The target was a putative integron gene cassette protein from an uncultured bacterium.

Target sequence: MINTAMDLEALILQELRYFDSEDQRRAFLAARTSPAEVIQSCSWGAPDDRHACIVIARDARCQIVWCPTGFGPSFPWSVQEIGETDLGMDCDWDAYLYEAFVSSTLWSGGLPEGFIRMVRGERASGAV

Starting minibinder sequence: MKELFELYKERLKDHPELDEDLLKYIVPFVEVAVELAKINKEKMYKLLEKKLEKYKKWAGISQEVVDEILEIFEEVVS

The predicted pose of the binder on its target:
């Protein structure tokens, strides 16, 4: 459980530093919601498994949640369909909020070029 | 940890589209999936498969690389 809304908001602010552009940040911020807890089941876990997920952004089709207990604290970000109640097969788990954002319908731009460069090491020795 | 990274690096060394930086990005996810496979192997296989489909699109890794990563996962969790 997040101890305060400020702790999660501080994390989100840190994560925004990984976004490629102000257009991406603006699109994400336009989709932000007040953090809202939803309790979800886990179809691959024990029958009574329950997880507190915090919805932090949404549009008509999807929501982004933070949940450090689903796949583990290193991969707490997930994109889900609106109204999702289960951490099942359709939930993807990401280490970075940026990954979740560019995977979602919240962003309609092309491939995440900054992410691709970072992943493949095309930034030689500190170049961006 | 280091052992899994080195295993993947050796088995996939003939695939130039999968460089060491991309492996450093992928292997931590696989490590979590291996641990959680103790609870549900079939589900972790499916989650890994879905994640790799994303990386096919974003990083251009081939289906052959995806299949090999999944095969290594199966060997490690068996």
């Amino acid at each position: 459980m997040i101890n305060t809304a400020m702790d999660l908001e501080a994390l989100i602010l840190q994560e925004l530093r990984y976004f490629d552009s102000e257009d991406q940040r603006r699109a994400f911020l336009a989709a932000r919601t007040s953090p809202a807890e939803v309790i979800q089941s886990c179809s691959w876990g024990a029958p009574d498994d329950r997880h507190a997920c915090i919805v932090i952004a949404r549009d008509a089709r999807c929501q982004i949640v933070w949940c450090p207990t689903g796949f583990g604290p290193s991969f707490p970000w997930s994109v889900q369909e609106i109204g999702e109640t289960d951490l099942g097969m359709d939930c993807d788990w990401d280490a970075y909020l940026y990954e979740a954002f560019v995977s979602s319908t919240l962003w309609s731009g092309g491939l995440p070029e900054g992410f691709i460069r970072m992943v493949r090491g095309e930034r030689a020795s500190g170049a961006v | 940890m280091k052992e899994l990274f080195e295993l993947y690096k050796e088995r996939l060394k003939d695939h130039p589209e999968l460089d060491e930086d991309l492996l450093k990005y992928i292997v931590p996810f696989v490590e979590v999936a291996v641990e959680l496979a103790k609870i549900n192997k079939e589900k972790m296989y499916k989650l890994l498969e879905k994640k790799l489909e994303k990386y096919k699109k974003w990083a251009g890794i081939s289906q052959e690389v995806v299949d090999e990563i999944l095969e290594i996962f199966e060997e490690v969790v068996s």

All structures and outcomes here were computed predictions, with no experimental check.

The first design, F29Y with M44A, was predicted to bind far more weakly than the starting binder. Binder F29, on helix 2, had rested against target F71, F75 and W93, while binder M44, on helix 3, had met target W44. The variant had no reliable placement on the target. Shortening the methionine may have removed useful packing, but the two effects could not be separated.

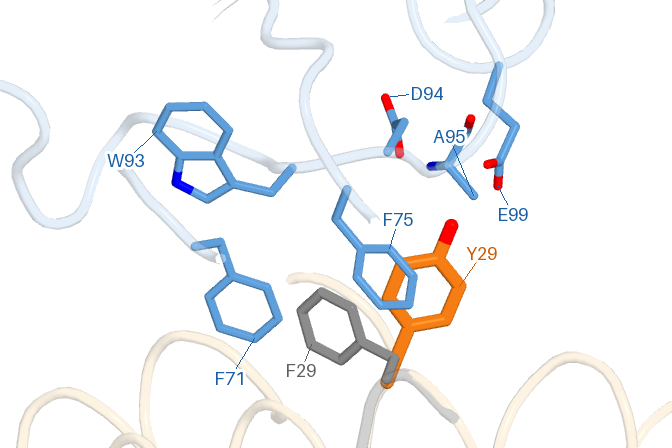
F29Y laid onto the earlier pose near target F71, F75 and W93, with the old side chain gray, the new one orange and target residues blue. Each close-up shows one of several predicted models, with close polar atoms joined by dashes; a bond that most other predictions lack is treated as absent in the text.

With L18N and A59D engineered into the starting binder, the target was predicted to find it an essentially unchanged partner. Binder loop position 18 made no lasting contact either way. On helix 3, D59 traded the alanine's backbone hydrogen bond with target R120 for bonds to the backbone of target F115 and I116, while binder K24 picked up R120. The exchange apparently came out even, and neither substitution was kept.

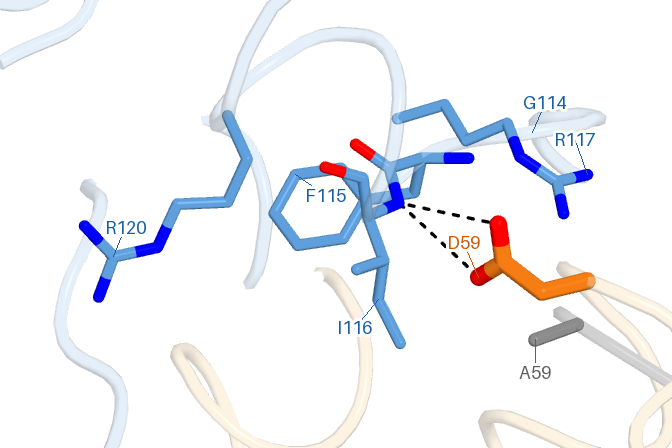
A59D beside target G114, F115, I116 and R120.

Consider L18F with A59P. Relative to the running best, predicted affinity was greatly lowered. Binder position 18 again had no stable partner, and P59 only grazed target I116 and R120, without the former hydrogen bond. Proline may have distorted helix 3, although an effect of the phenylalanine on the binder's fold could not be excluded.

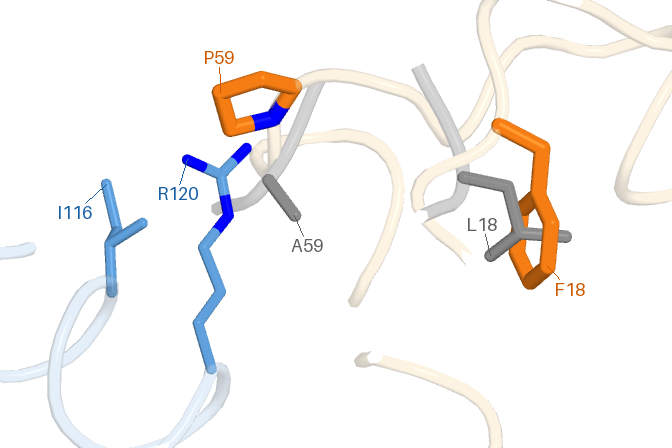
A59P and L18F, shown with target I116 and R120.

A33I with K51R was flagged as looser than the running best in the prediction. On helix 2, binder I33 pressed against target F71, which alanine had scarcely reached. On helix 3, R51 kept the lysine's salt bridge to target D94 and its bond to the W93 backbone. Losses elsewhere may have outweighed the added packing: binder K43 left target W44, and binder A59 lost its bond to target R120.

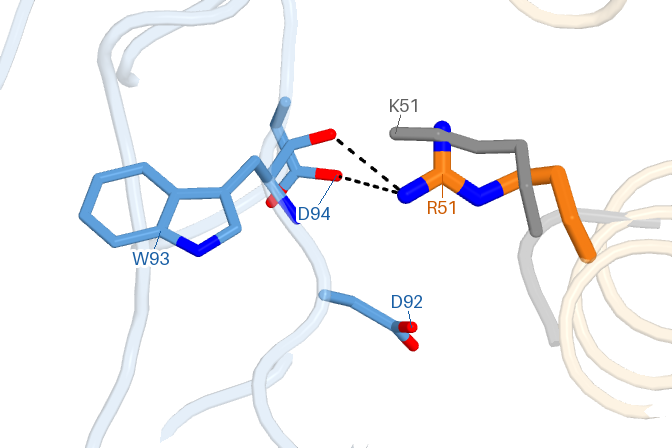
K51R beside target D92, W93 and D94.

L22R with Y25H was worth a look, because it severely impaired modelled binding. Both sat on helix 2. Binder Y25 had lain against target Y96, E99, F115 and V119 and hydrogen-bonded to E99, whereas the smaller histidine only brushed E99 and V119. Binder position 22 exchanged nonpolar contact with target V119 for a positive charge beside the positive target R120. Lost packing and repulsion were both plausible causes.

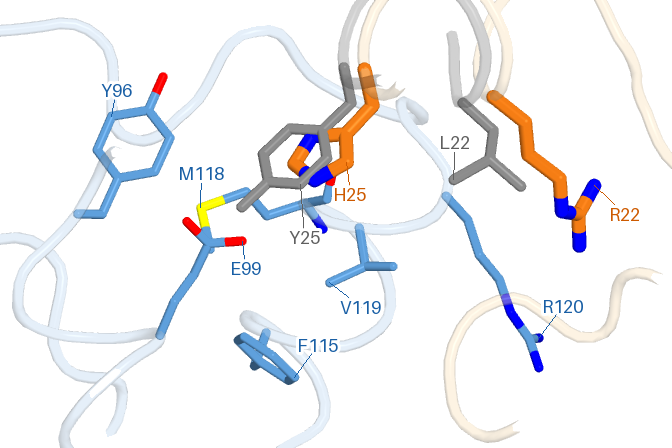
Y25H and L22R among target Y96, E99, F115, V119 and R120.

For F29L with A59I, the computed effect was strongly unfavorable for binding. No dependable complex emerged, leaving the new contacts unknown. Leucine kept binder position 29 hydrophobic but lacked the flat ring that had met target F71, F75 and W93. Isoleucine added branched bulk where the binder's backbone had bonded to target R120. Either could have spoiled the fit.

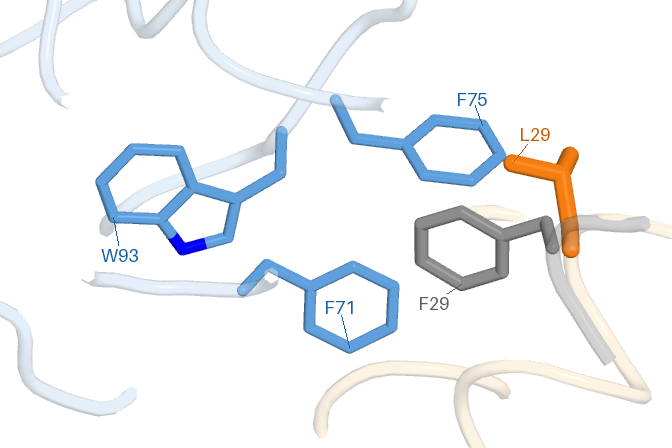
F29L laid onto the earlier pose beside target F71, F75 and W93.

Set against the running best, the E17G and A33Y variant was predicted to bind more weakly. Glycine at binder loop position 17 lost the backbone hydrogen bond to target R120, perhaps through added flexibility. Binder Y33 reached target F71, but binder F29 and L47 both lost hold of that ring, suggesting that the larger residue displaced existing packing.

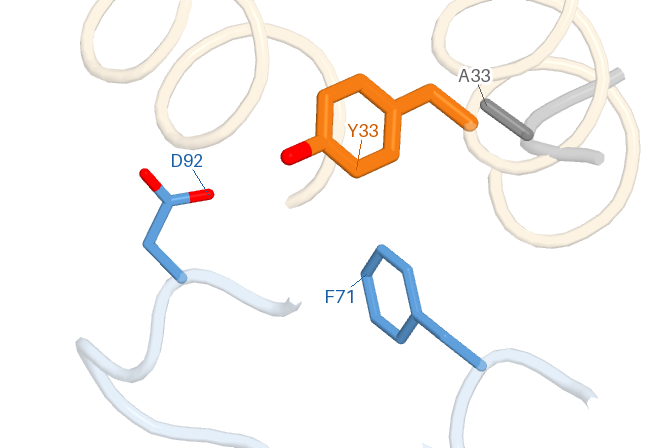
A33Y near target F71 and D92.

With F29R and L47I built into the binder, the target was expected to find it a much looser partner. Binder F29 and helix 3 residue L47 had shared target F71, and the variant could not be placed with any certainty. A charged arginine probably suited that aromatic patch poorly, though the altered branching of isoleucine may also have mattered.

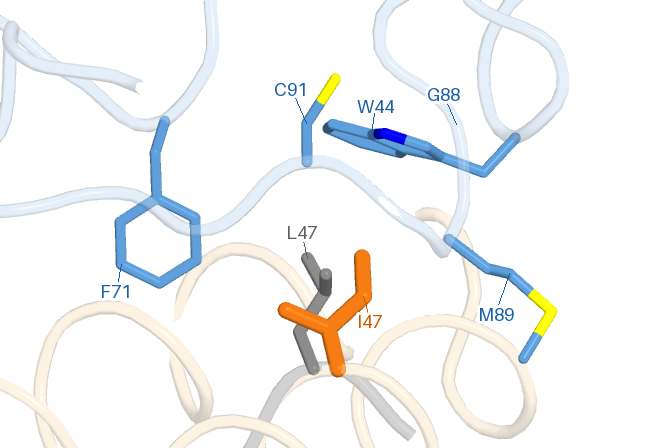
L47I laid onto the earlier pose near target W44, F71 and M89.

Consider D21P with N40Y. Relative to the running best, predicted affinity was raised. Binder loop residue N40 had touched target W44 and bonded to its backbone; the broader tyrosine covered W44 and G45 and bonded to the A46 backbone. Binder P21 kept target R120 but left G121, and sat early in helix 2, where proline is often tolerated. Binder Y55 gained contact with target E99, while binder A59 lost its bond to target R120. Wider packing or a stiffer helix start could have helped, and both substitutions were carried forward in the new running best.

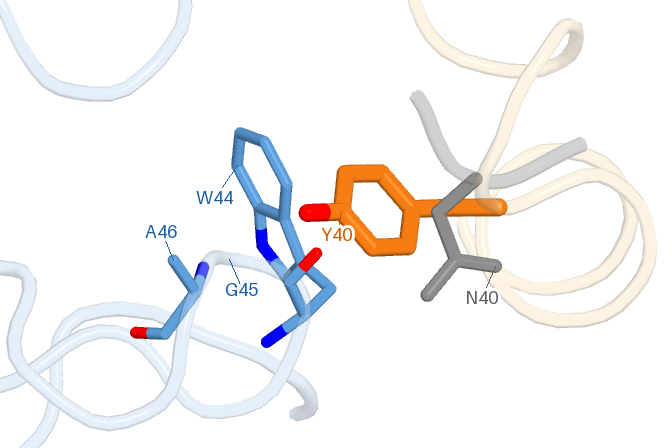
N40Y beside target W44, G45 and A46.

L36F with K51E was flagged as far looser than the new running best in the prediction, and no credible bound arrangement was found. Binder K51 had formed salt bridges with target D92, D94 and E99, so glutamate was probably repelled there. On helix 2, phenylalanine may also have crowded the space that binder L36 had filled against target W44 and F71.

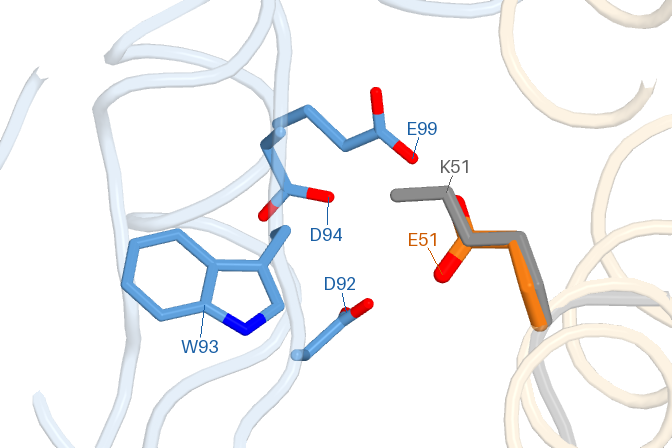
K51E laid onto the earlier pose near target D92, W93, D94 and E99.

F29Y with K43V merited a look, because it sharply reduced predicted binding. Binder Y29 kept the phenylalanine's contacts with target F71 and F75. On helix 3, V43 still touched target W44 and M89 but lost the lysine's hydrogen bond to the target S43 backbone, and binder K54 lost its bond to target S103. These losses and valine's poor fit to helices made K43V the likelier cause, without proving it.

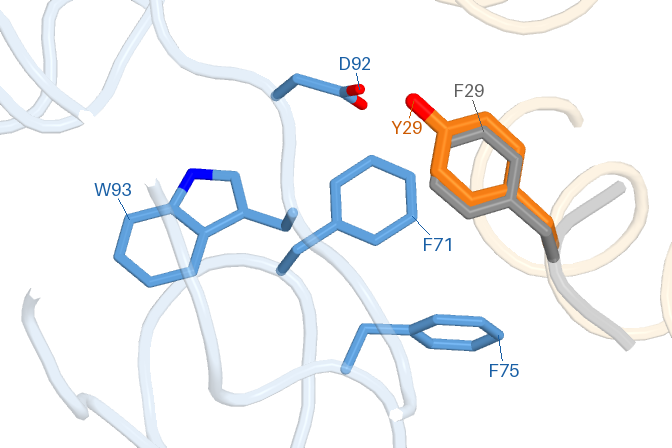
F29Y beside target F71, F75, D92 and W93.

For K43R with A59D, the modelled effect on binding was heavily unfavorable. Binder R43 held on to target S43 and W44 but lost M89. Binder A59 had by now been resting on target I116, and aspartate, unlike in its earlier appearance, found no consistent partner. Binder Y40 and W58 also lost target G45 and S103, respectively. Several small losses may have added up.

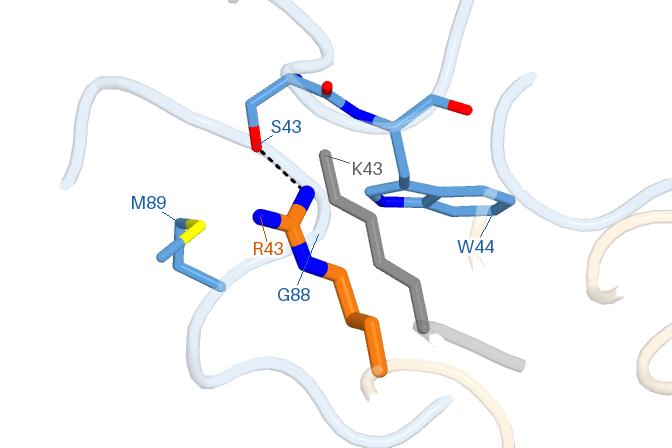
K43R near target S43, W44 and M89.

Compared with the running best, the P21V and K54G variant was predicted to bind much more weakly, and its position on the target was uncertain. Glycine removed the helix 3 lysine that had paired with target D92, D94 and E99 and bonded to S103, and it may also have destabilized the helix. The cost of replacing binder P21 beside target R120 remained unknown.

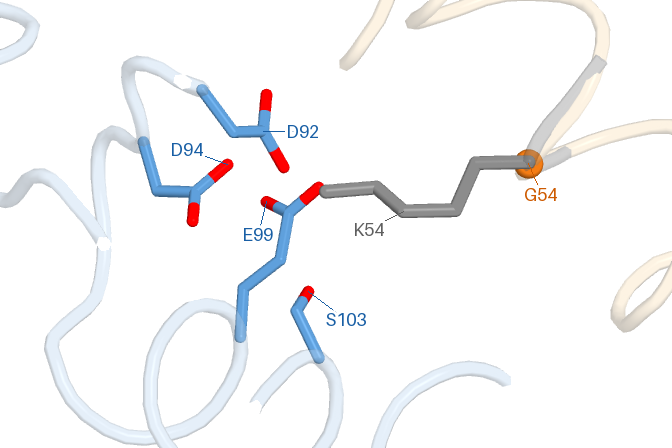
K54G laid onto the earlier pose near target D92, D94, E99 and S103.

With K54Y and Y55R engineered into helix 3, the target was predicted to find the binder a far looser partner. No trustworthy complex resulted. Tyrosine could not reproduce the salt bridges of binder K54, and arginine replaced a ring that had both touched and hydrogen-bonded to target E99. Moving the positive charge one position along apparently failed to compensate.

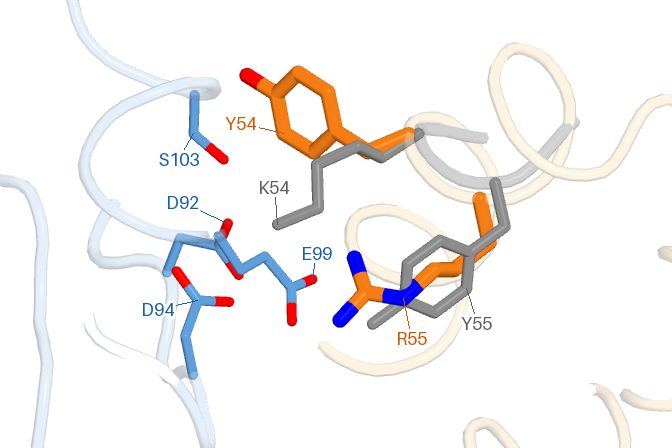
K54Y and Y55R laid onto the earlier pose near target D92, D94, E99 and S103.

Consider Y40L with W58Y. Computed affinity fell far below that of the running best, and the new contacts could not be established. Binder W58, on helix 3, had spanned target E99, V102, S103, P112, F115 and I116, a surface that tyrosine was probably too small to cover. Leucine also removed the binder's ring and hydroxyl beside target W44, G45 and A46.

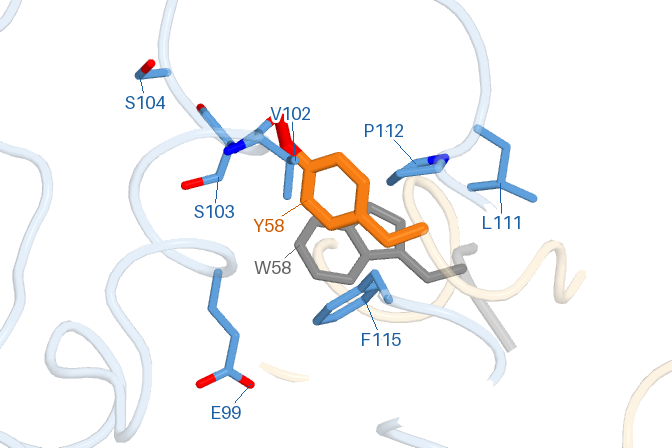
W58Y among target E99, V102, S103, P112 and F115.

F29Y with L36K was flagged as tighter than the running best in the prediction, and both substitutions were kept. Binder Y29 stayed against target F71 and F75. Binder K36 preserved the leucine's contacts with target W44 and F71 and added a hydrogen bond to the F71 backbone, as suited a hydrocarbon chain with a polar tip. Binder L47 shifted from target F71 to W44. The new bond was a plausible source of the gain, but neither substitution was tried alone. The result also suggested that the earlier setbacks with F29Y owed more to its partners or context than to tyrosine itself.

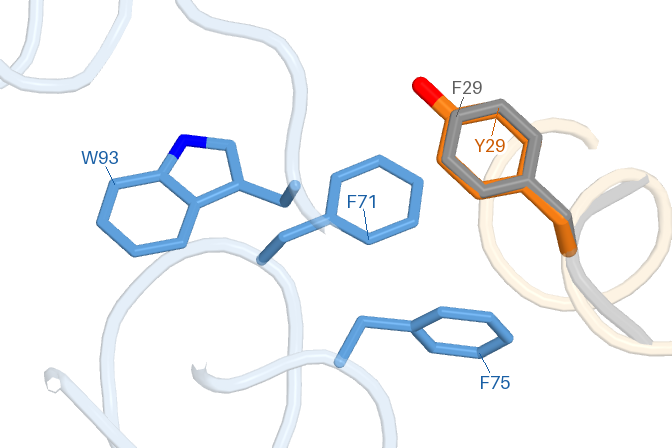
F29Y beside target F71, F75 and W93.

That design was the best overall. It carried D21P, F29Y, L36K and N40Y, and was predicted to bind far better than the starting binder.

Final sequence: MKELFELYKERLKDHPELDEPLLKYIVPYVEVAVEKAKIYKEKMYKLLEKKLEKYKKWAGISQEVVDEILEIFEEVVS

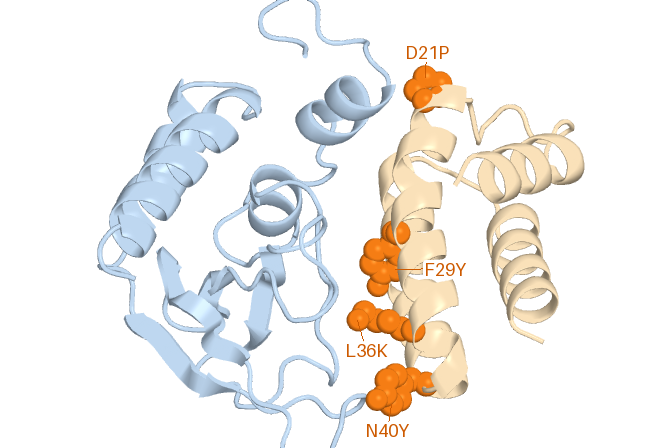
The final complex, with the target pale blue, the binder pale orange and side chains that differed from the start as orange spheres.

The predictions favored aromatic side chains over the target's hydrophobic patches: binder Y25 and W58 around target F115, phenylalanine or tyrosine at binder position 29 against target F71 and F75, and binder Y40 on target W44 and G45. Binder V32, M44 and L47 supplied further packing. Lysine suited binder positions 36 and 43 beside target W44, and binder P21 sat against target R120. The target's acidic D92, D94 and E99 were best met by binder K51 and K54, with binder Y25 and Y55 also hydrogen-bonding to E99.

The predictions disfavored designs that shrank binder positions 25, 44 or 58, removed the ring at 29 or 40, enlarged 33, replaced K43, put proline at 59, lost the positive charge at 51 or 54, or brought another positive charge close to target R120. Because every design changed two residues together, each of these preferences remained an inference.